Researcher: The target is a nuclear transport factor 2 family protein from Rhizobium leguminosarum: MQSSAAAILERWSEAERRGSALDLLEVLADQFVGVGPVGFVLSRETWVARFADGWAYESLVLDDVTFRGAGDWRIGVGTVSQEGVFQGRRTEGRFRATFVLDIGHGKVVAIQFTPIAEPPKTVKT

The starting design is an 81-residue minibinder: GRRRRRRSAEEIRRAFEEALHEIVRRAREEGPSAREVIEELFEAGERILERYEGDLSDDELESVLSFFLQNMAFAVAAVRD

Predicted starting complex, target first:
Amino acid sequence: MQSSAAAILERWSEAERRGSALDLLEVLADQFVGVGPVGFVLSRETWVARFADGWAYESLVLDDVTFRGAGDWRIGVGTVSQEGVFQGRRTEGRFRATFVLDIGHGKVVAIQFTPIAEPPKTVKT
Amino acid sequence: GRRRRRRSAEEIRRAFEEALHEIVRRAREEGPSAREVIEELFEAGERILERYEGDLSDDELESVLSFFLQNMAFAVAAVRD
């Protein structure tokens, strides 16, 4: 069981949901690298800067997260479903997310998002 | 009546992605403010949709706009790197 890995991801997702630069800087490793859904490579500082630039989450949900790896390292893979606001405009999306985790130090070392195409909405009764 | 060539939401997302990368590349060279980058991104998005808007359902339009908006936040941050 990788309860340490799950705890790190929970801390990361809470920091994201809150838009907390301080909490993010605590859970992201000094050498952190993030890769956005269309391939922009961001440092720890610029990943955090998204909130100052106007990104805000309304929701962030991780589903179907699995972990692999041994020793002090884990790779997490799951689905991120999010709702957010940027520049006063609402957006939503789903990504396949890969996380590289240093469970020995309790840190997220890398994140990469890949977009998942959203299916057409179905009619509801 | 004149027929317009229909394009998939995937093609529009690709055009948005190309605009995101081109604008960031240029912004790194020229040093505009974050606000100026955001304005340029919205202008590019409008031009792209103008070419294709008549072929998209409302759900498809919302989907491609959401894709563009959420990636704008990453793009604006990426100008600093």
């Amino acid at each position: 069981m990788q309860s340490s890995a799950a705890a790190i991801l929970e801390r990361w997702s809470e920091a994201e949901r809150r838009g907390s630069a301080l909490d993010l800087l605590e859970v992201l490793a000094d050498q952190f690298v993030g890769v956005g859904p269309v391939g922009f490579v961001l440092s720890r500082e610029t990943w955090v800067a998204r909130f100052a630039d106007g990104w805000a989450y309304e929701s962030l949900v991780l589903d179907d997260v699995t972990f692999r790896g041994a020793g002090d390292w884990r790779i997490g893979v799951g689905t991120v479903s999010q709702e957010g606001v940027f520049q006063g405009r609402r957006t939503e999306g789903r990504f396949r997310a890969t996380f590289v985790l240093d469970i020995g130090h309790g840190k997220v070392v890398a994140i990469q998002f890949t977009p998942i195409a959203e299916p057409p909405k179905t009619v509801k009764t | 009546g004149r027929r317009r060539r229909r394009r998939s939401a995937e093609e529009i997302r690709r055009a948005f992605e190309e605009a995101l990368h081109e604008i960031v590349r240029r912004a790194r060279e020229e040093g505009p403010s974050a606000r100026e980058v955001i304005e340029e991104l919205f202008e590019a998005g409008e031009r792209i949709l103008e070419r294709y808007e008549g072929d998209l359902s409302d759900d498809e339009l919302e989907s491609v706009l959401s894709f563009f908006l959420q990636n704008m936040a990453f793009a604006v941050a990426a100008v600093r790197d």

How does it sit on the target?

Modeller: All structures and outcomes here are computed predictions, plausible but untested. The binder's third helix supplies most of the interface, with F74 nestled among target G36, P37, L42, W47, R50 and F113. Its first helix lies against target V38 and F40, and its second meets target F86, Q87 and R89. Each mutant is compared with the template, the best design so far.

Researcher: Is R80S a mutation I'd regret ordering?

Modeller: Probably; predicted binding gets worse. Binder R80, at the end of helix 3, forms a salt bridge with target D53. Serine is short and neutral, and only grazes target T46. Losing the bridge may contribute in this template, though contacts also shift at binder Q70 and D81, so the cause is uncertain.

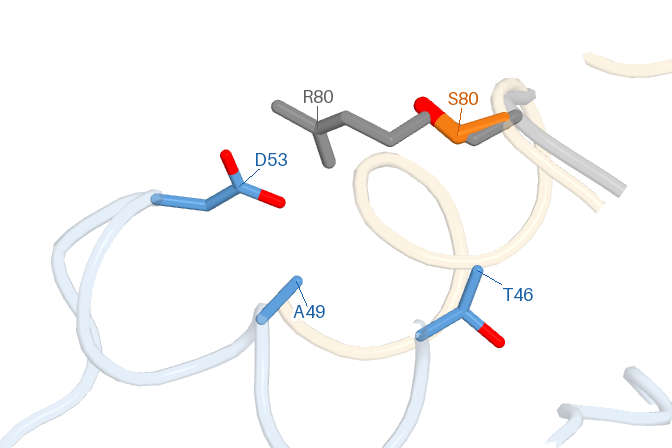
R80S, with the old side chain in gray, the new one in orange, and target T46, A49 and D53 in blue. In every panel, a dashed line is a polar contact in that particular model; the text follows the consensus of the predictions, so the two can differ.

Researcher: How does Q70H alter the interaction?

Modeller: It leaves the predicted interaction about the same. Binder Q70, midway along helix 3, touches target W55, T91 and F95 and hydrogen-bonds to Q82. Histidine keeps only the aromatic neighbors, W55 and F95, where its ring may make up for the losses. The template keeps glutamine.

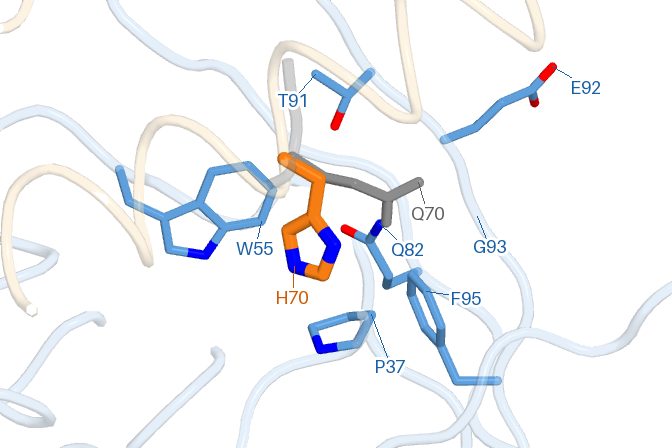
Q70H with target W55, Q82, T91 and F95.

Researcher: Should I expect L69E/M72E to leave binding intact, or change it?

Modeller: Expect a change for the worse. In helix 3, binder L69 rests on target R89 and T91, and binder M72 on target F86. Both glutamates keep those neighbors and add salt bridges to R89, but binder S66 loses its backbone hydrogen bond to target T91, and binder Q70 leaves target W55. The bridges may not repay the cost of partly burying charges.

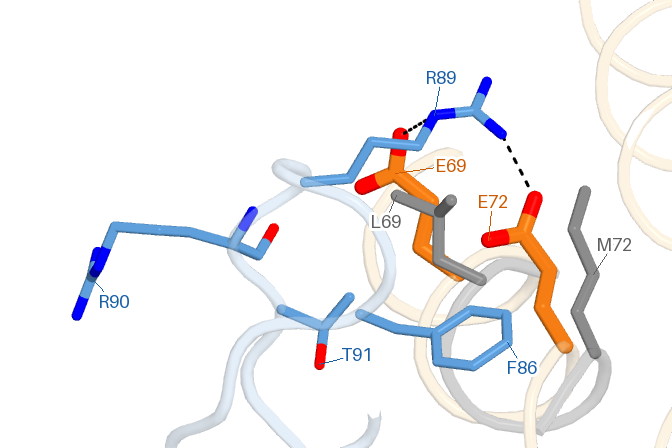
L69E/M72E with target F86, R89 and T91.

Researcher: Estimate whether F74Y improves, impairs or maintains binding.

Modeller: It is predicted to impair binding severely. Tyrosine meets the same target residues as phenylalanine, including P37, W47 and F113, so the contacts don't explain the drop. Perhaps the added hydroxyl lacks room or a hydrogen-bond partner in this largely nonpolar pocket.

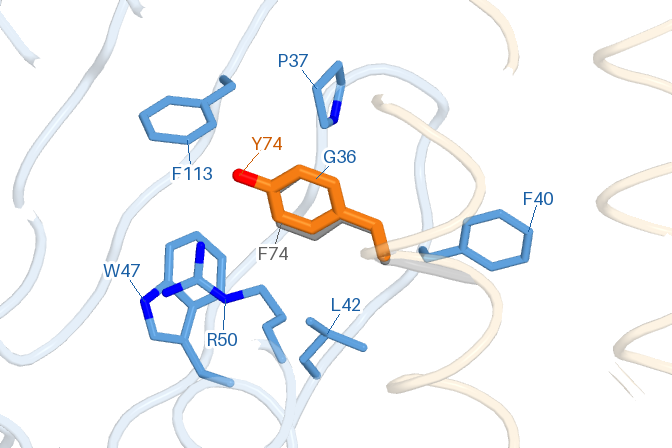
F74Y with target P37, L42, W47, R50 and F113.

Researcher: Would the A77F mutant bind better or worse than the template?

Modeller: Far worse, by prediction. Binder A77, late in helix 3, touches target L42. Phenylalanine also reaches target R50, D53, W55 and F86, while binder I38, F74 and V76 lose their respective contacts with target F86, R50 and D53. The large ring seems to crowd out its neighbors.

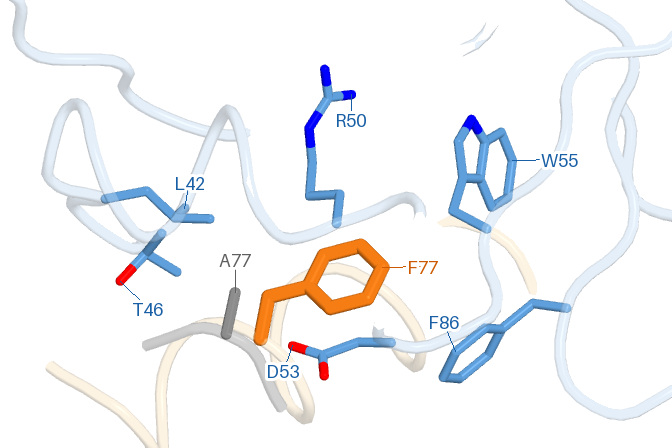
A77F with target L42, R50, D53, W55 and F86.

Researcher: Does H21Y/A75K make this a better binder?

Modeller: No, a much worse one in the predictions. Binder H21 in helix 1 hydrogen-bonds to the backbone of target V38, and both it and binder A75 in helix 3 lean on target F40. The mutant cannot be placed reliably, so its contacts are unknown. Extra bulk or charge around F40 could be responsible, but neither mutation can be singled out.

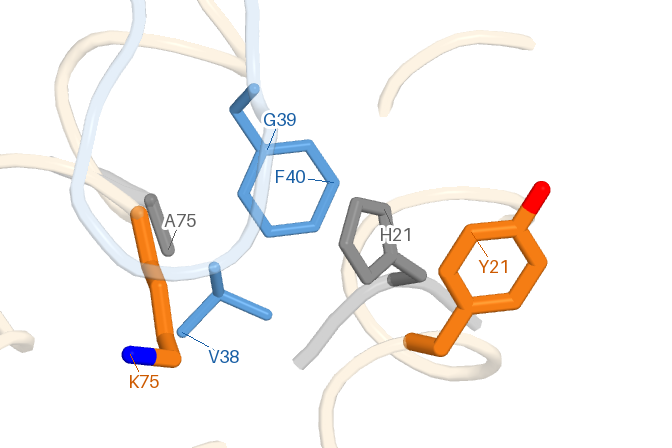
H21Y/A75K with target V38, G39 and F40.

Researcher: Would I regret ordering L69I?

Modeller: No, it improves predicted binding. Isoleucine keeps leucine's contacts with target R89 and T91 and adds F86. Binder Q70 gains a hydrogen bond to the backbone of target E92, and binder A77 and D81 pick up target T46 and L42 respectively, although binder S66 loses its backbone bond to target T91. A differently branched nonpolar side chain may seat the helix more snugly. L69I joins the template.

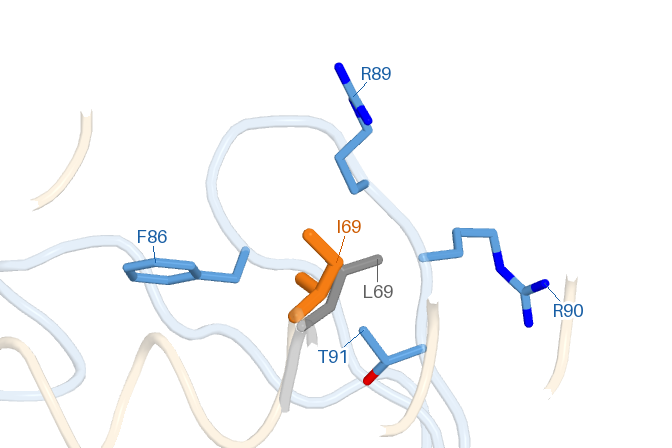
L69I with target F86, R89 and T91.

Researcher: What does V24L/F74Y do to the interaction?

Modeller: The modelled interaction is greatly diminished. In helix 1, binder L24 touches target F40 as valine does. Binder Y74 keeps its pocket neighbors and adds target F40, while losses elsewhere include binder Q70's hydrogen bond to target Q82. Tyrosine is the likelier cause, given its effect alone.

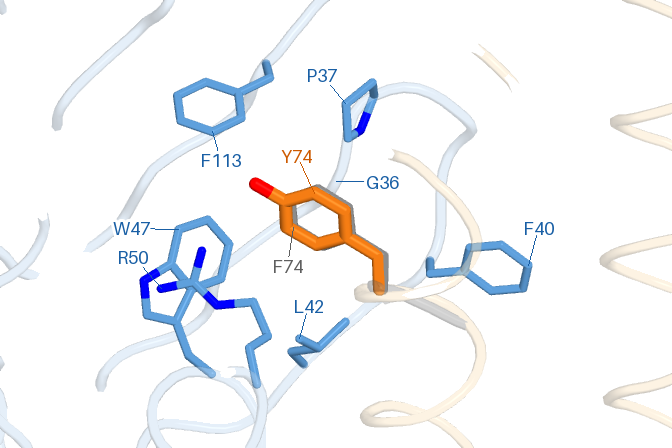
F74Y with target P37, F40, W47, R50 and F113.

Researcher: Will S66N/A73P leave binding intact, or change it?

Modeller: The prediction is a change for the better. Both sit in helix 3. Binder N66 keeps serine's hydrogen bond to the backbone of target E92 and adds hydrogen bonding to T91, plausibly helped by its longer amide side chain. Binder P73 keeps alanine's contacts with target W55 and F86 and adds R50. Meanwhile, binder I69 leaves target F86, and binder Q70 leaves target W55 and Q82. Proline usually strains a helix, and its own contribution here is unknown. Both mutations join the template.

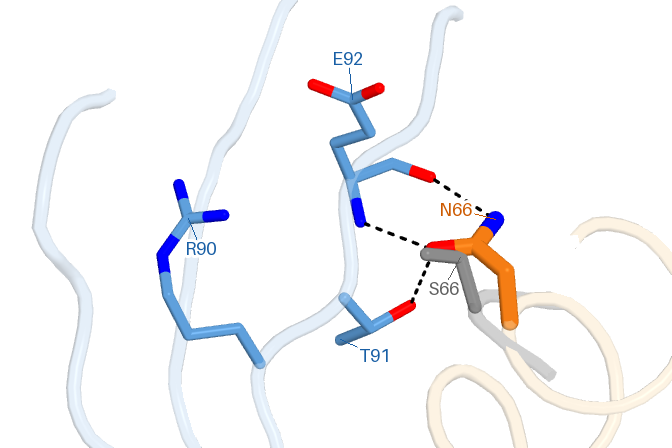
S66N with target R90, T91 and E92.

Researcher: What is your estimate for F74D?

Modeller: Binding is expected to hold about steady. Aspartate keeps target F40 and L42 but gives up the ring's contacts with G36, P37, W47, R50 and F113. The contacts don't explain why that costs so little, but filling the pocket appears optional in this template. F74 stays.

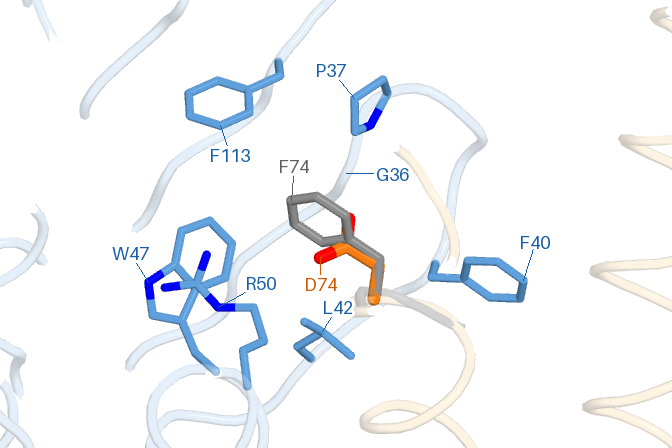
F74D with target F40, L42, W47, R50 and F113.

Researcher: Would Q70T/N71D bind better or worse than the template?

Modeller: Worse, as modelled. Binder T70 keeps glutamine's contacts with target F95 and the E92 backbone, and hydrogen-bonds to T91 where glutamine rests against it. Binder D71 stays on target V38. A charge beside that nonpolar valine may be costly, though the shorter side chain at binder position 70 could also matter.

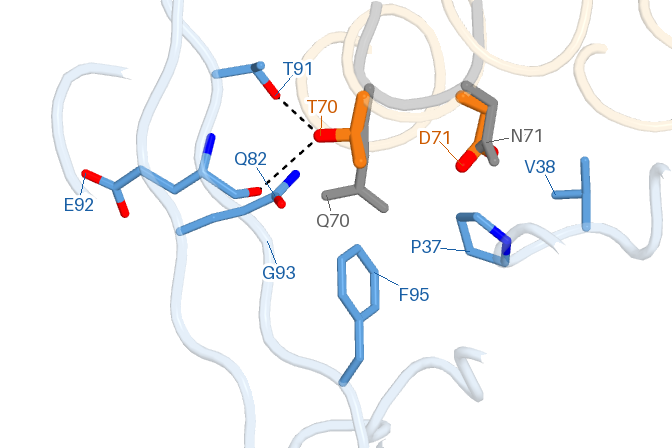
Q70T/N71D with target V38, T91, E92 and F95.

Researcher: Does F67L/A78E make a better binder?

Modeller: No, predicted binding is far weaker. In helix 3, binder F67 covers target V38, whereas leucine finds no lasting contact. Binder E78 puts a carboxylate against target F40, where alanine offers a methyl group. Either change could spoil the fit to this hydrophobic patch.

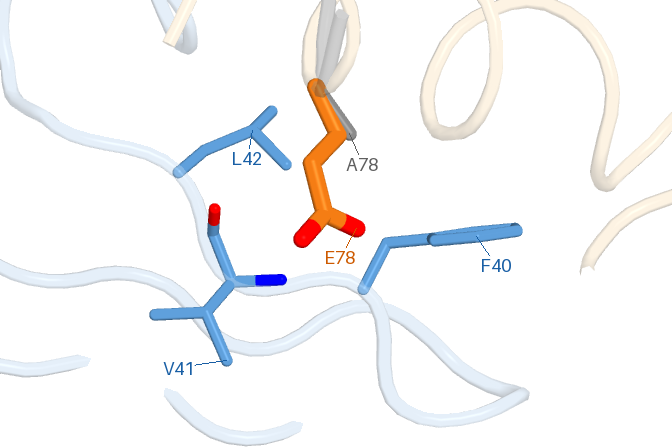
A78E with target F40, V41 and L42.

Researcher: Is F74L an order I'd regret?

Modeller: Not really; predicted binding is essentially unchanged. Of the ring's target neighbors, leucine retains only P37, and binder P73 loses touch with target R50. As with aspartate, a smaller side chain seems acceptable here. The template keeps F74.

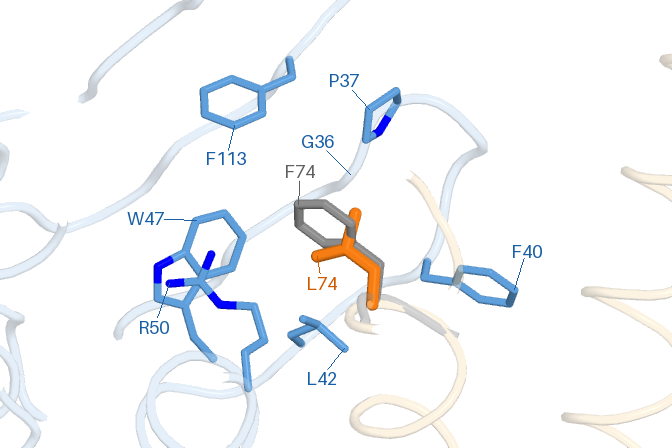
F74L with target P37, F40, W47 and R50.

Researcher: How does F42G/P73Y affect the interaction?

Modeller: The computed interaction is sharply weakened. Binder F42 in helix 2 lies against target Q87 and R89, and glycine keeps no stable hold on either. Binder Y73 retains proline's neighbors and adds a hydrogen bond to target Q82, but binder Q70 and A77 lose target T91 and T46 respectively. Lost packing, a floppier helix 2 or tyrosine's bulk could each contribute.

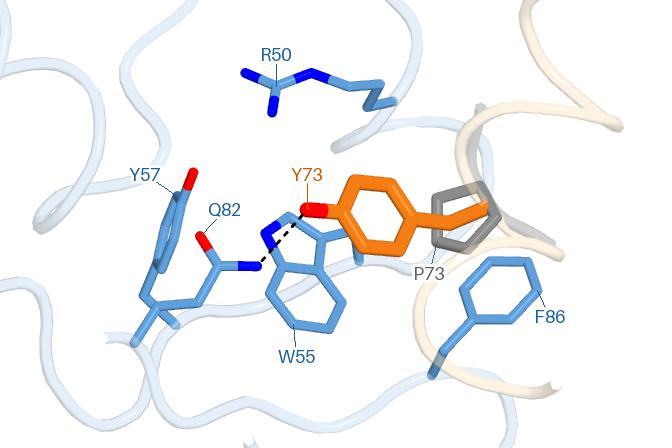
P73Y with target R50, W55, Q82 and F86.

Researcher: Should I expect R80K to change binding?

Modeller: Expect it to stay about the same. Lysine preserves the positive charge and the salt bridge to target D53, losing only arginine's contact with target T46. R80 stays in the template.

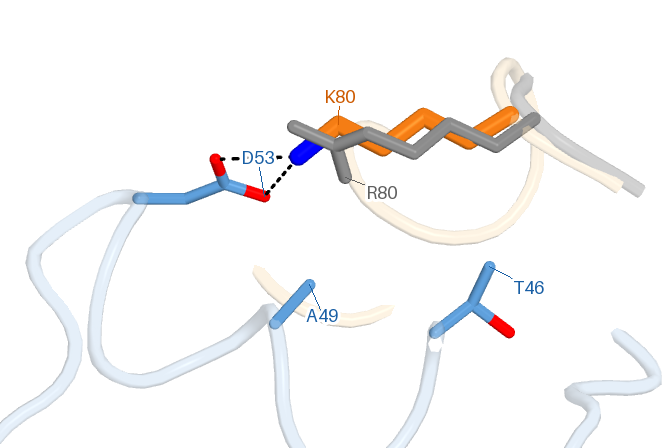
R80K with target T46, A49 and D53.

Researcher: Would you estimate that I38L/F74Y improves, impairs or maintains binding?

Modeller: It impairs predicted binding. In helix 2, binder L38 meets target F86 and Q87 just as isoleucine does. Binder Y74 stays in the pocket but loses target L42. Tyrosine is again the suspect, though leucine's effect is not isolated.

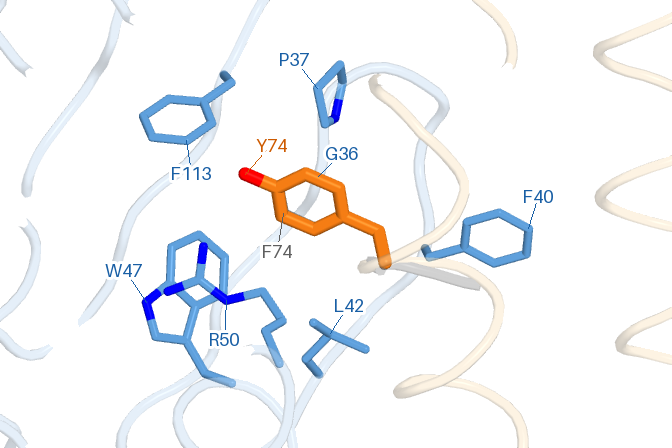
F74Y with target F40, L42, W47, R50 and F113.

Researcher: Would R80A bind better or worse than the template?

Modeller: Neither; it is predicted to be about the same. Alanine loses the salt bridge to target D53 and merely brushes T46. The bridge therefore looks dispensable here, and its loss is an incomplete explanation for R80S. The different template may matter, or alanine's greater preference for a helix. The template is unchanged.

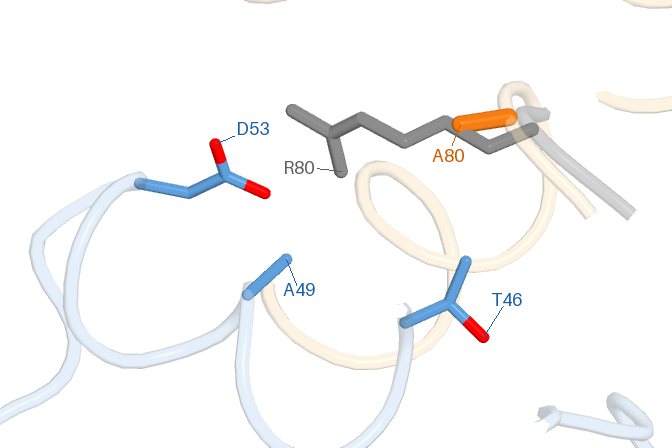
R80A with target T46, A49 and D53.

Researcher: Which design comes out best overall?

Modeller: The S66N/L69I/A73P mutant, which has a confidently modelled interface and is predicted to bind better than the start: GRRRRRRSAEEIRRAFEEALHEIVRRAREEGPSAREVIEELFEAGERILERYEGDLSDDELESVLNFFIQNMPFAVAAVRD

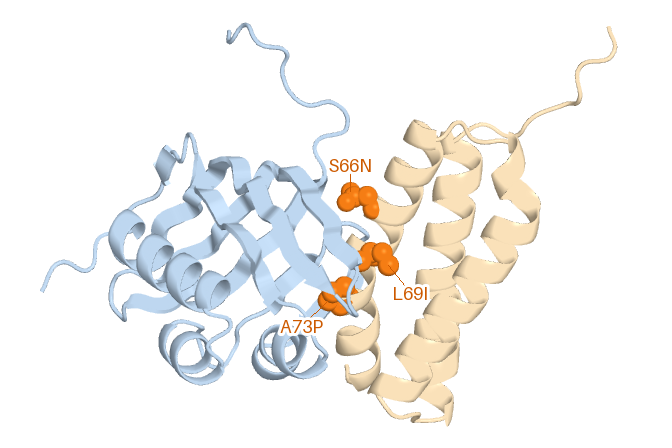
The final complex, with the target in pale blue, the binder in pale orange, and the S66N/L69I/A73P side chains as orange spheres.

Researcher: What does this target want from a binder?

Modeller: The predictions favor mostly nonpolar packing with hydrogen bonds at either end of helix 3. Binder L20, H21, V24, F67, A75 and A78 cover target V38 and F40, while binder I38, F42, I69 and M72 meet the target stretch from F86 to T91. Isoleucine is preferred at binder position 69, and N66 with a compact P73 is favored as a pair. Binder N66 and Q70 hydrogen-bond around target T91 and E92, and binder D81 to target S43 and T46.

On the binder, position 74 tolerates phenylalanine, leucine or aspartate, and position 80 arginine, lysine or alanine. The predictions argue against tyrosine at 74, a bulky ring at 77 and, in the starting design, serine at 80. Less certainly, because those mutations come in pairs, they disfavor new charges at 69, 71, 72, 75 and 78, tyrosine at 21 or 73, and removing the rings at 42 and 67.